The target was ACR from Haloferacales.

Target sequence: MHLEHISRTDGSVKTLATDVEIATTLCARVRGLMFRRDFSIGSALVFRFNRVSYRRIHMLFVYTDLDVLWLKDNTVSECAQLSAWYGIGTANADTVIELPAGVADAVTVGDTVQINIDI

Starting minibinder sequence: DKIEKLVQDLLDYLEEAEKKGIINNSEQFLEKFGEKVDEILKKNPDLSKKDKIRLFMLYAFVKDMLQ

Folding the sequences together gives this model.
């Protein structure tokens, strides 16, 4: 699995992550990146939900700054960089993606971000 | 360190409850999870105000993720 960004403006495609973890259980969603010390460039944590709703993301016990993407049907509805420990963000989404800070600098609202299965 | 251990214990409780299917009744589970948080607060009166707020935030996260 790898995570791709497709620019709305010029159609360019870039890989955001090659080590993609998907949090599908309640415990995995609540735990998120809490207490992790080894979340580095190339990693992504993806939160999948059954429906679009407001999705609040907290940085409680998260030791490093993160780039966070809120998606509706693979379209970026919001993006933010959240500060370690204190960051809070919310947006309407069916998918939320957490990345190391700086990885999503080129991502803007309206762009496509999608998970592709590696061969 | 103490608050991290207590939070990890709560996450372990959540994981076990999920494996047992207890979380399928969200309202009932939230009551049980809230009782667990209250028990921790009573047993650890020396927790700082900041750490107590962190436990309440964890409860709110669990509630949000069940919605």
């Amino acid at each position: 699995m790898h995570l791709e960004h497709i620019s709305r403006t010029d159609g360019s495609v870039k890989t955001l992550a090659t080590d993609v973890e998907i949090a599908t259980t309640l415990c995995a969603r609540v735990r998120g990146l809490m207490f992790r010390r080894d979340f580095s460039i190339g990693s992504a944590l993806v939160f999948r939900f059954n429906r679009v709703s407001y999705r609040r993301i907290h940085m409680l016990f998260v030791y490093t700054d993160l780039d966070v993407l809120w998606l509706k049907d693979n379209t970026v509805s919001e993006c933010a960089q959240l500060s370690a420990w204190y960051g809070i963000g919310t947006a309407n989404a069916d998918t939320v993606i957490e990345l190391p800070a700086g990885v999503a600098d080129a991502v803007t609202v309206g762009d496509t971000v999608q998970i592709n299965i590696d061969i | 360190d103490k608050i991290e251990k207590l939070v990890q214990d709560l996450l372990d409780y959540l994981e076990e409850a999920e494996k047992k299917g207890i979380i399928n009744n969200s309202e009932q589970f939230l009551e049980k999870f809230g009782e667990k948080v209250d028990e921790i607060l009573k047993k650890n009166p020396d927790l700082s105000k900041k750490d107590k707020i962190r436990l309440f935030m964890l409860y709110a996260f669990v509630k949000d993720m069940l919605q």

All structures and binding outcomes described here were predicted by computation, not measured.

The first candidate, I3V+Q8L, scored about level with the starting design, which remained the parent sequence. In the binder's first helix, Val3 lay against target Phe61 as isoleucine had, and Leu8 took over the glutamine's contact with target Phe35. Nearby, binder Glu4 lost its hydrogen bond to target Tyr63.

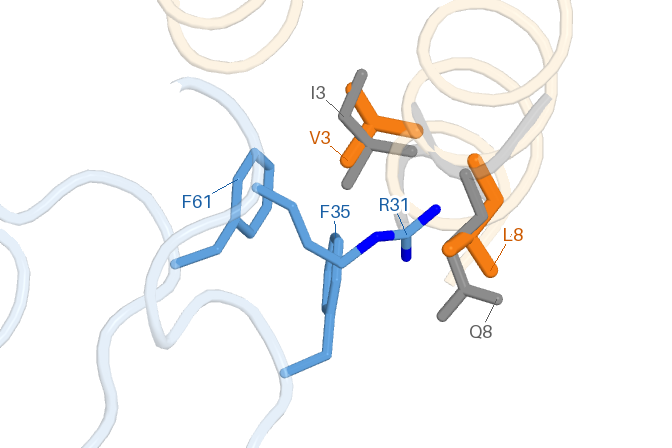
Q8L and I3V beside target Arg31, Phe35 and Phe61, with old side chains in gray, new ones in orange and target residues in blue. Each close-up shows one of several predicted models, with close polar atoms joined by dashes; some don't hold up in repeat predictions, and the text doesn't count them.

I23T+M65Q scored above the parent sequence and replaced it. In a binder loop, Thr23 kept the isoleucine's contact with target Leu26. In the third helix, Met65 had reached target Leu26, Arg29, Val30 and Phe49, whereas Gln65 met only Val30. The contacts did not explain the gain, and neither mutation could be credited alone.

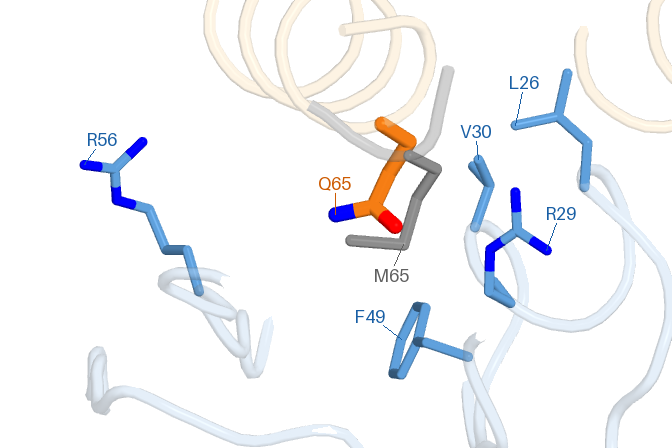
M65Q with target Leu26, Arg29, Val30 and Phe49.

With L11Q+D64W, the design fell far below the new parent sequence. Binder Gln11 still touched target Arg31 and Met34, but put a polar amide where leucine had offered hydrocarbon. Binder Trp64 traded the aspartate's salt bridge with target Arg56 for packing along target Tyr54, Arg55 and Arg56. Either change could have been costly on this evidence alone.

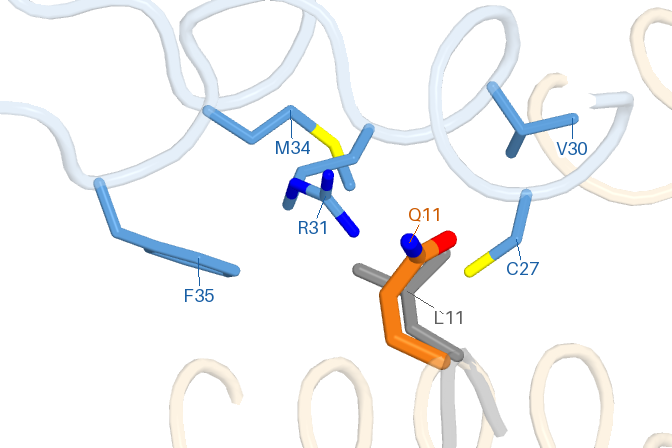
L11Q among target Cys27, Val30, Arg31 and Met34.

L14A+L66H also scored far below the parent sequence. Leu14, in the binder's first helix, had covered Leu26, Cys27 and Val30 on a target helix, while alanine only grazed Cys27. At the binder's tail, His66 kept little of the leucine's contact with target Leu26, and binder Thr23 lost that residue too. Stripping nonpolar cover from this patch was the likely problem.

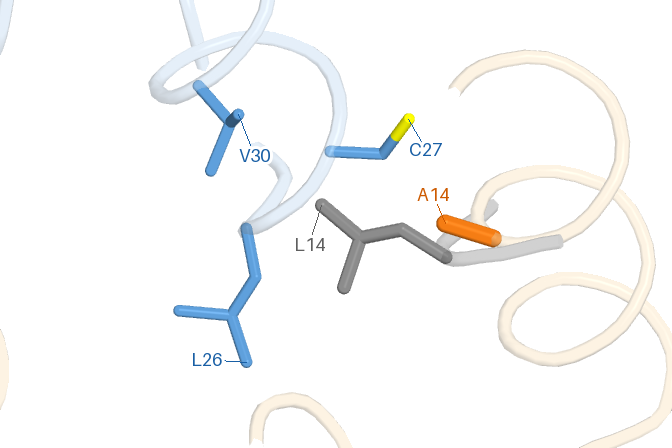
L14A facing target Leu26, Cys27 and Val30.

The next candidate, L11M+L58F, came in below the parent sequence. Binder Leu11 had contacted target Arg31 and Met34, whereas methionine met Cys27, Val30 and Arg31. In the third helix, binder Leu58 had only brushed target Val30 and Leu60, and phenylalanine pressed against Val30 and Met34. Binder Leu14 lost target Cys27, so the new packing may have come at the expense of the existing fit.

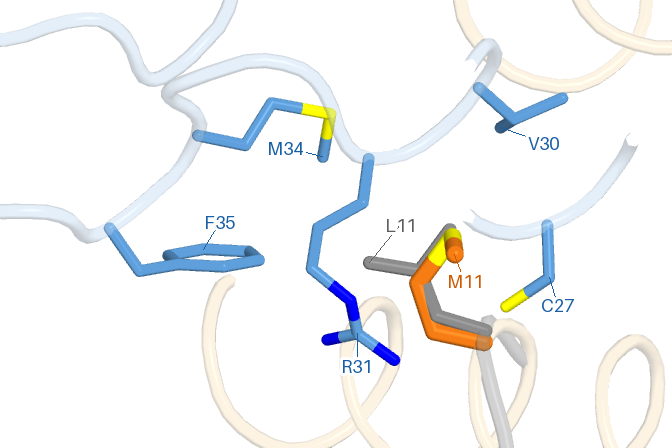
L11M near target Cys27, Val30, Arg31 and Met34.

R54F+F61I, both in the binder's third helix, scored on a par with the parent sequence and was not kept. Binder Phe54 retained the arginine's contacts with target Phe61 and Trp85 and added Leu60. Binder Ile61 held target Val30 and His58, as the aromatic ring had, and also reached Leu60. Meanwhile, binder Ile3 came off target Phe61.

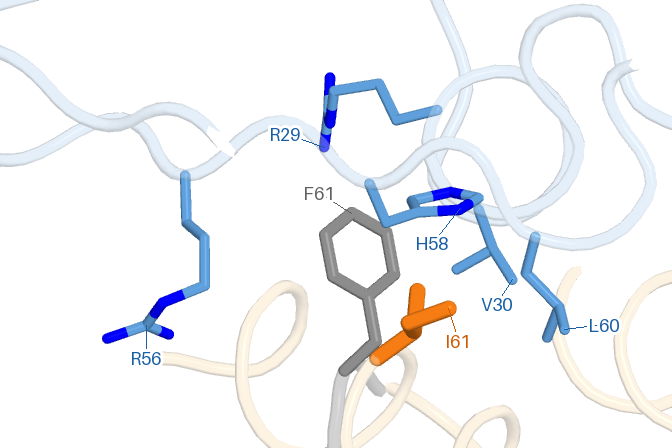
The binder's F61I beside target Val30, His58 and Leu60.

E4V+D64H roughly tied with the parent sequence, which stayed in place. Binder Val4 still rested on target Phe35 and Phe61 but could not make the glutamate's hydrogen bond to Tyr63. Binder His64 replaced the salt bridge to target Arg56 with packing on that residue and a hydrogen bond to the backbone of target Tyr54. Neither acidic side chain appeared indispensable.

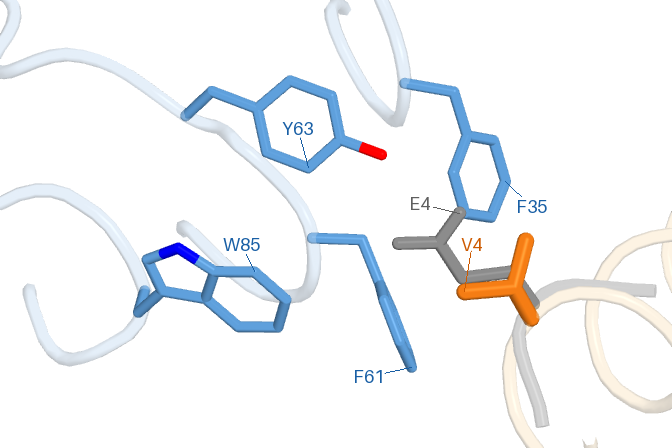
E4V with target Phe35, Phe61 and Tyr63.

R54K+Q65D likewise scored about even and was set aside. Binder Lys54 kept target Phe61 and exchanged Trp85 for Leu60. Binder Asp65 left target Val30 for Leu26 and formed a salt bridge with target Arg29. The new charge pair brought no net gain, perhaps because surface salt bridges often do little more than repay the cost of displacing water.

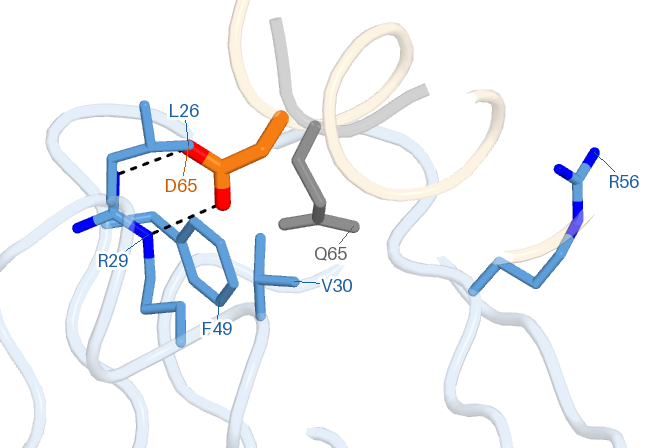
Q65D near target Leu26, Arg29 and Val30.

L11V+E18F landed far below the parent sequence. The binder could not be placed reliably on the target, so there were no new contacts to read. Previously, binder Leu11 had lain against target Arg31 and Met34, while binder Glu18 had touched target Thr25 and Leu26 and hydrogen-bonded to the backbone of Leu26 and Cys27. Valine has less reach than leucine, and a phenyl ring cannot make those bonds.

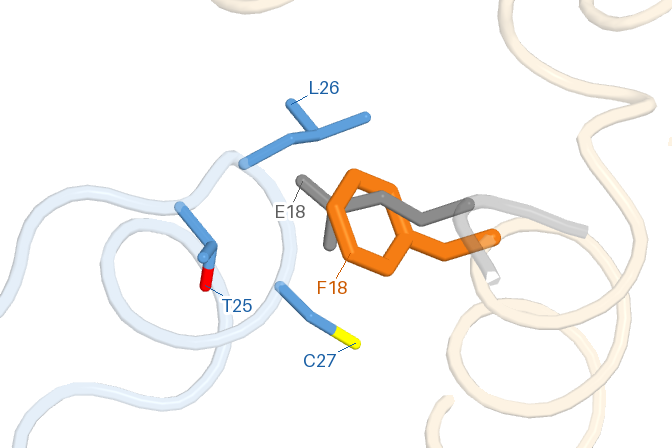
E18F beside target Thr25, Leu26 and Cys27.

E15W+E18H scored far below the parent sequence too, again without a dependable binding position. Binder Glu15 had contacted target Cys27 and formed a salt bridge with target Arg31. This candidate removed both that carboxylate and the one on binder Glu18, a helical turn away, that had bonded to the target backbone. Their contributions could not be separated.

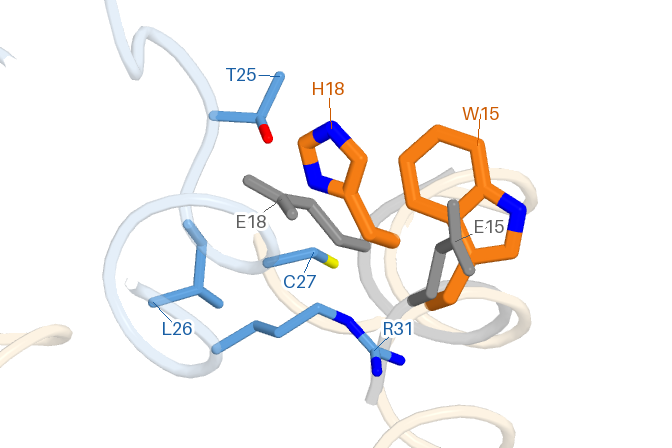
E18H and E15W with target Thr25, Leu26, Cys27 and Arg31.

For E18I+Y59F, the result was far below the parent sequence. Binder Ile18 touched target Leu26 and Cys27 without the backbone hydrogen bonds, and binder Leu14 and Thr23 both slipped off Leu26. Binder position 59 had no stable target contact before or after, which pointed toward E18I, though an effect on the binder's fold remained possible. Glutamate probably capped the start of the target helix, where backbone NH groups lack partners.

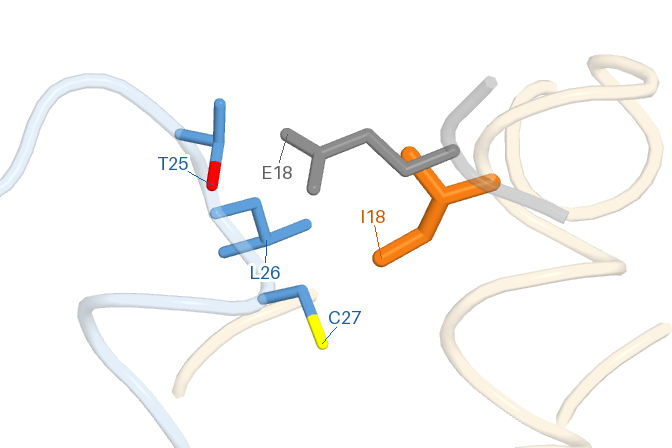
E18I against target Thr25, Leu26 and Cys27.

E18L+Q65D dropped far below the parent sequence. Binder Leu18 contacted target Leu26 and Cys27 but made no hydrogen bonds, and binder Leu14 lost both residues. Binder Asp65 moved from target Val30 to Leu26. New salt bridges, from binder Glu4 to target Arg37 and binder Asp12 to target Arg31, did not rescue the design. Since Q65D had been tolerated earlier, E18L was the likelier cause.

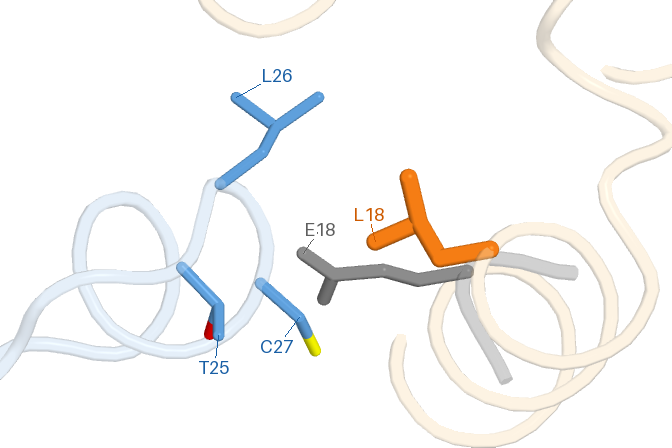
E18L next to target Thr25, Leu26 and Cys27.

The candidate V7F+R54F scored far below the parent sequence. Binder Val7 had sat against target Phe35 and Phe61, while the larger ring spread over Val30, Arg31, Met34 and Phe35. Binder Phe54 met target Met34, Leu60 and Phe61 but left Trp85. Binder Glu4 lost target Phe61 and Tyr63, and binder Gln8 lost target Phe35. R54F had appeared in a level candidate, so bulk at position 7 may have displaced the first helix.

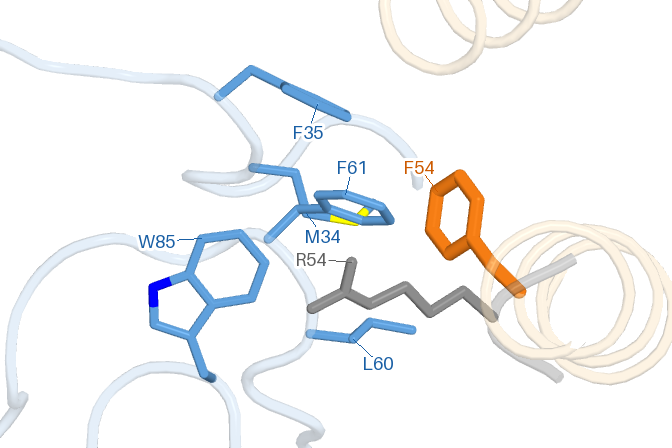
R54F among target Met34, Leu60, Phe61 and Trp85.

E15I+E18L ended far below the parent sequence, and the modelled complex was too uncertain to interpret. These aliphatic side chains could supply neither binder Glu15's salt bridge to target Arg31 nor binder Glu18's bonds to the target backbone. The result fitted the idea that this end of the target helix needed a suitable polar partner despite its hydrophobic side chains.

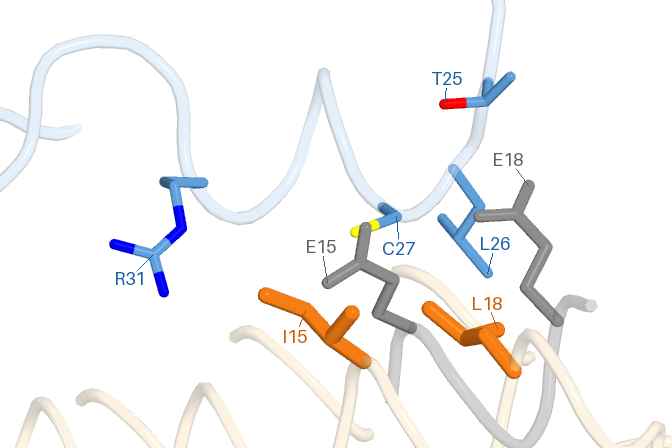
E18L and E15I near target Thr25, Leu26, Cys27 and Arg31.

M57Y+D64W scored about the same as the parent sequence and was not carried forward. Binder Tyr57 kept the methionine's contact with target Leu60 and added His58. Binder Trp64 lay against target Tyr54 and Arg56 in place of the salt bridge. Tolerance of D64W here suggested that L11Q had been the main liability in the earlier L11Q+D64W candidate.

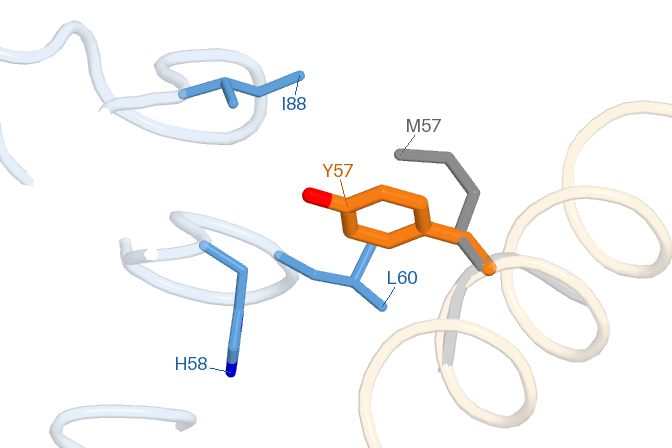
M57Y with target His58, Leu60 and Ile88.

V7A+F61I scored above the parent sequence and took its place. Binder Ala7 kept the valine's contacts with target Phe35 and Phe61, while binder Ile61 retained target Val30 and His58 and added Leu60. Binder Glu4 left target Phe61 and gained a salt bridge with target Arg37, and binder Leu11 shifted from target Met34 to Phe35. Smaller side chains may have let the helices settle better. F61I had been neutral alongside R54F, but neither mutation was tested alone, so the gain belonged to the pair.

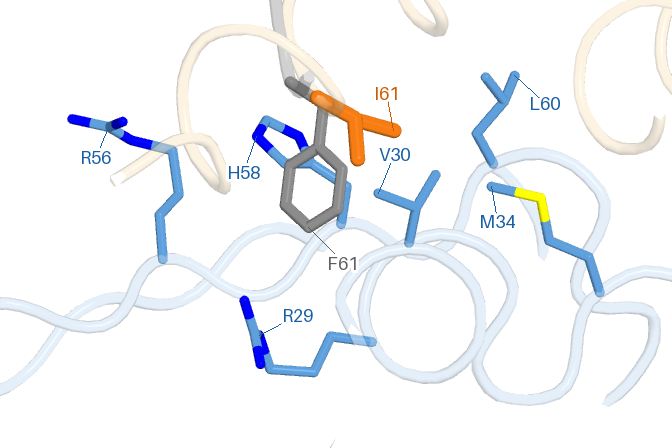
The binder's F61I among target Val30, Met34, His58 and Leu60.

K42E+R54K scored level with this new parent sequence and was not adopted. Position 42, in the binder's second helix, had no lasting contact with the target in either form. Binder Lys54 lay on target Leu60, Phe61 and Trp85 just as arginine had, plausibly because both offer a long hydrocarbon stem.

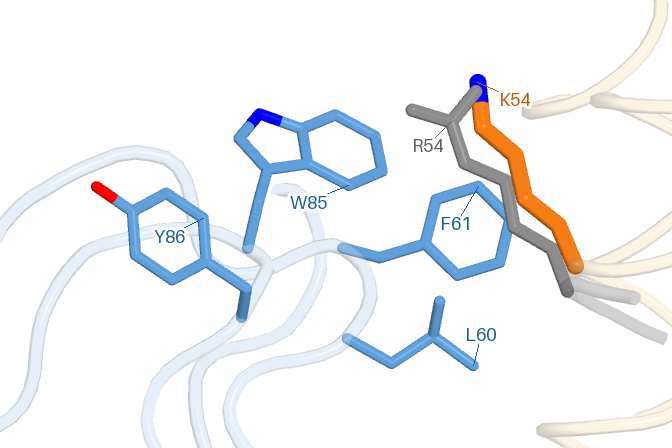
R54K beside target Leu60, Phe61, Trp85 and Tyr86.

With K49E+R54K, the design again roughly matched the parent sequence, which was retained. Binder Lys54 reproduced the arginine's contacts with target Leu60, Phe61 and Trp85. Binder position 49, early in the third helix, did not consistently touch the target as lysine or glutamate, which probably explained why reversing its charge mattered little.

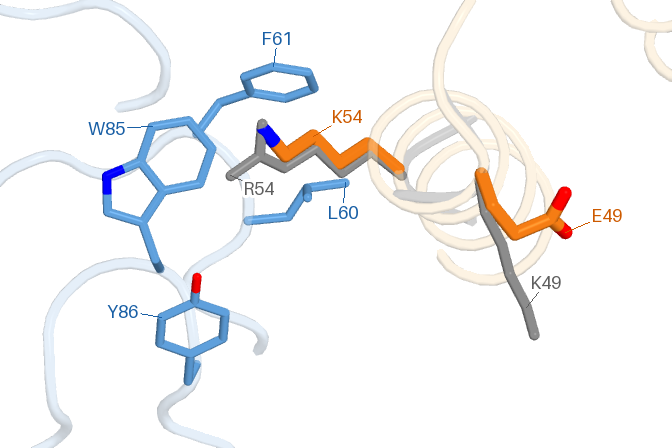
R54K and K49E with target Leu60, Phe61, Trp85 and Tyr86.

E18W+R54Y scored far below the parent sequence. Binder Tyr54 preserved the contacts with target Leu60, Phe61 and Trp85. Binder Trp18 covered target Thr25, Leu26 and Cys27 but gave up the backbone hydrogen bonds, while binder Leu14 lost target Leu26 and binder Ile61 lost target Val30. As with the other replacements at position 18, losing the glutamate was a plausible cause.

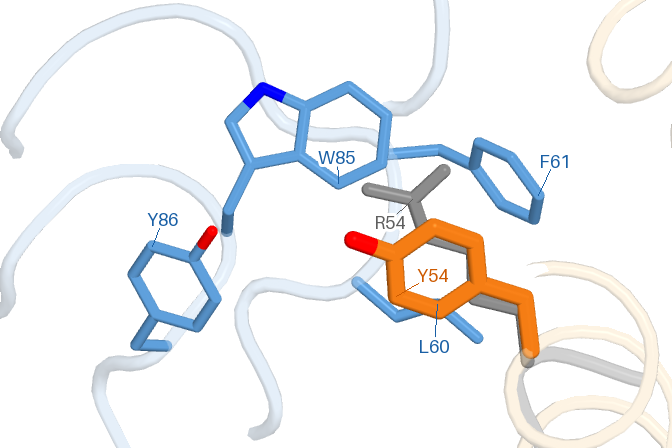
R54Y facing target Leu60, Phe61, Trp85 and Tyr86.

The best design overall therefore carried V7A+I23T+F61I+M65Q. It scored far above the starting design, and its interface was predicted with confidence.

Final sequence: DKIEKLAQDLLDYLEEAEKKGITNNSEQFLEKFGEKVDEILKKNPDLSKKDKIRLFMLYAIVKDQLQ

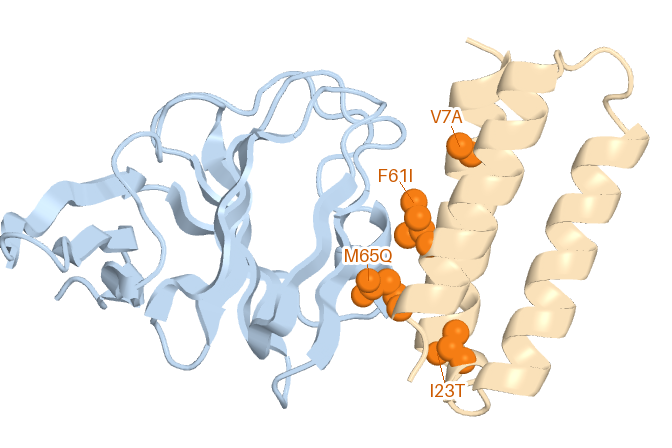
The whole final complex, with the target in pale blue, the binder in pale orange and side chains that differ from the start as orange spheres.

For this target, the predictions most clearly favored a glutamate at binder position 18, hydrogen-bonded to the backbone of target Leu26 and Cys27. Every candidate that replaced it scored far below its parent sequence, although each also carried a second mutation. Beside that anchor, they favored leucines at binder positions 14 and 66 to cover the target's Leu26 patch, and leucine at position 11 against target Arg31.

Toward target Phe35 and Phe61, the preferred side chain at binder position 7 was small. Alanine there did best in combination with binder Ile61, which spanned target Val30, His58 and Leu60. The polar binder pair Thr23 and Gln65 was also favored, with Gln65 hydrogen-bonding to target Arg29 in the final model. Binder position 54 accepted a long or aromatic side chain over target Leu60, Phe61 and Trp85, and positions 4 and 64 tolerated the loss of their charges.

The predictions argued against trading binder Glu18 for hydrophobic packing and, less conclusively, against a bulky ring at position 7, a polar residue at position 11, or thinning the nonpolar cover on target Leu26. Extra salt bridges or aromatic contacts elsewhere did not make up for those changes.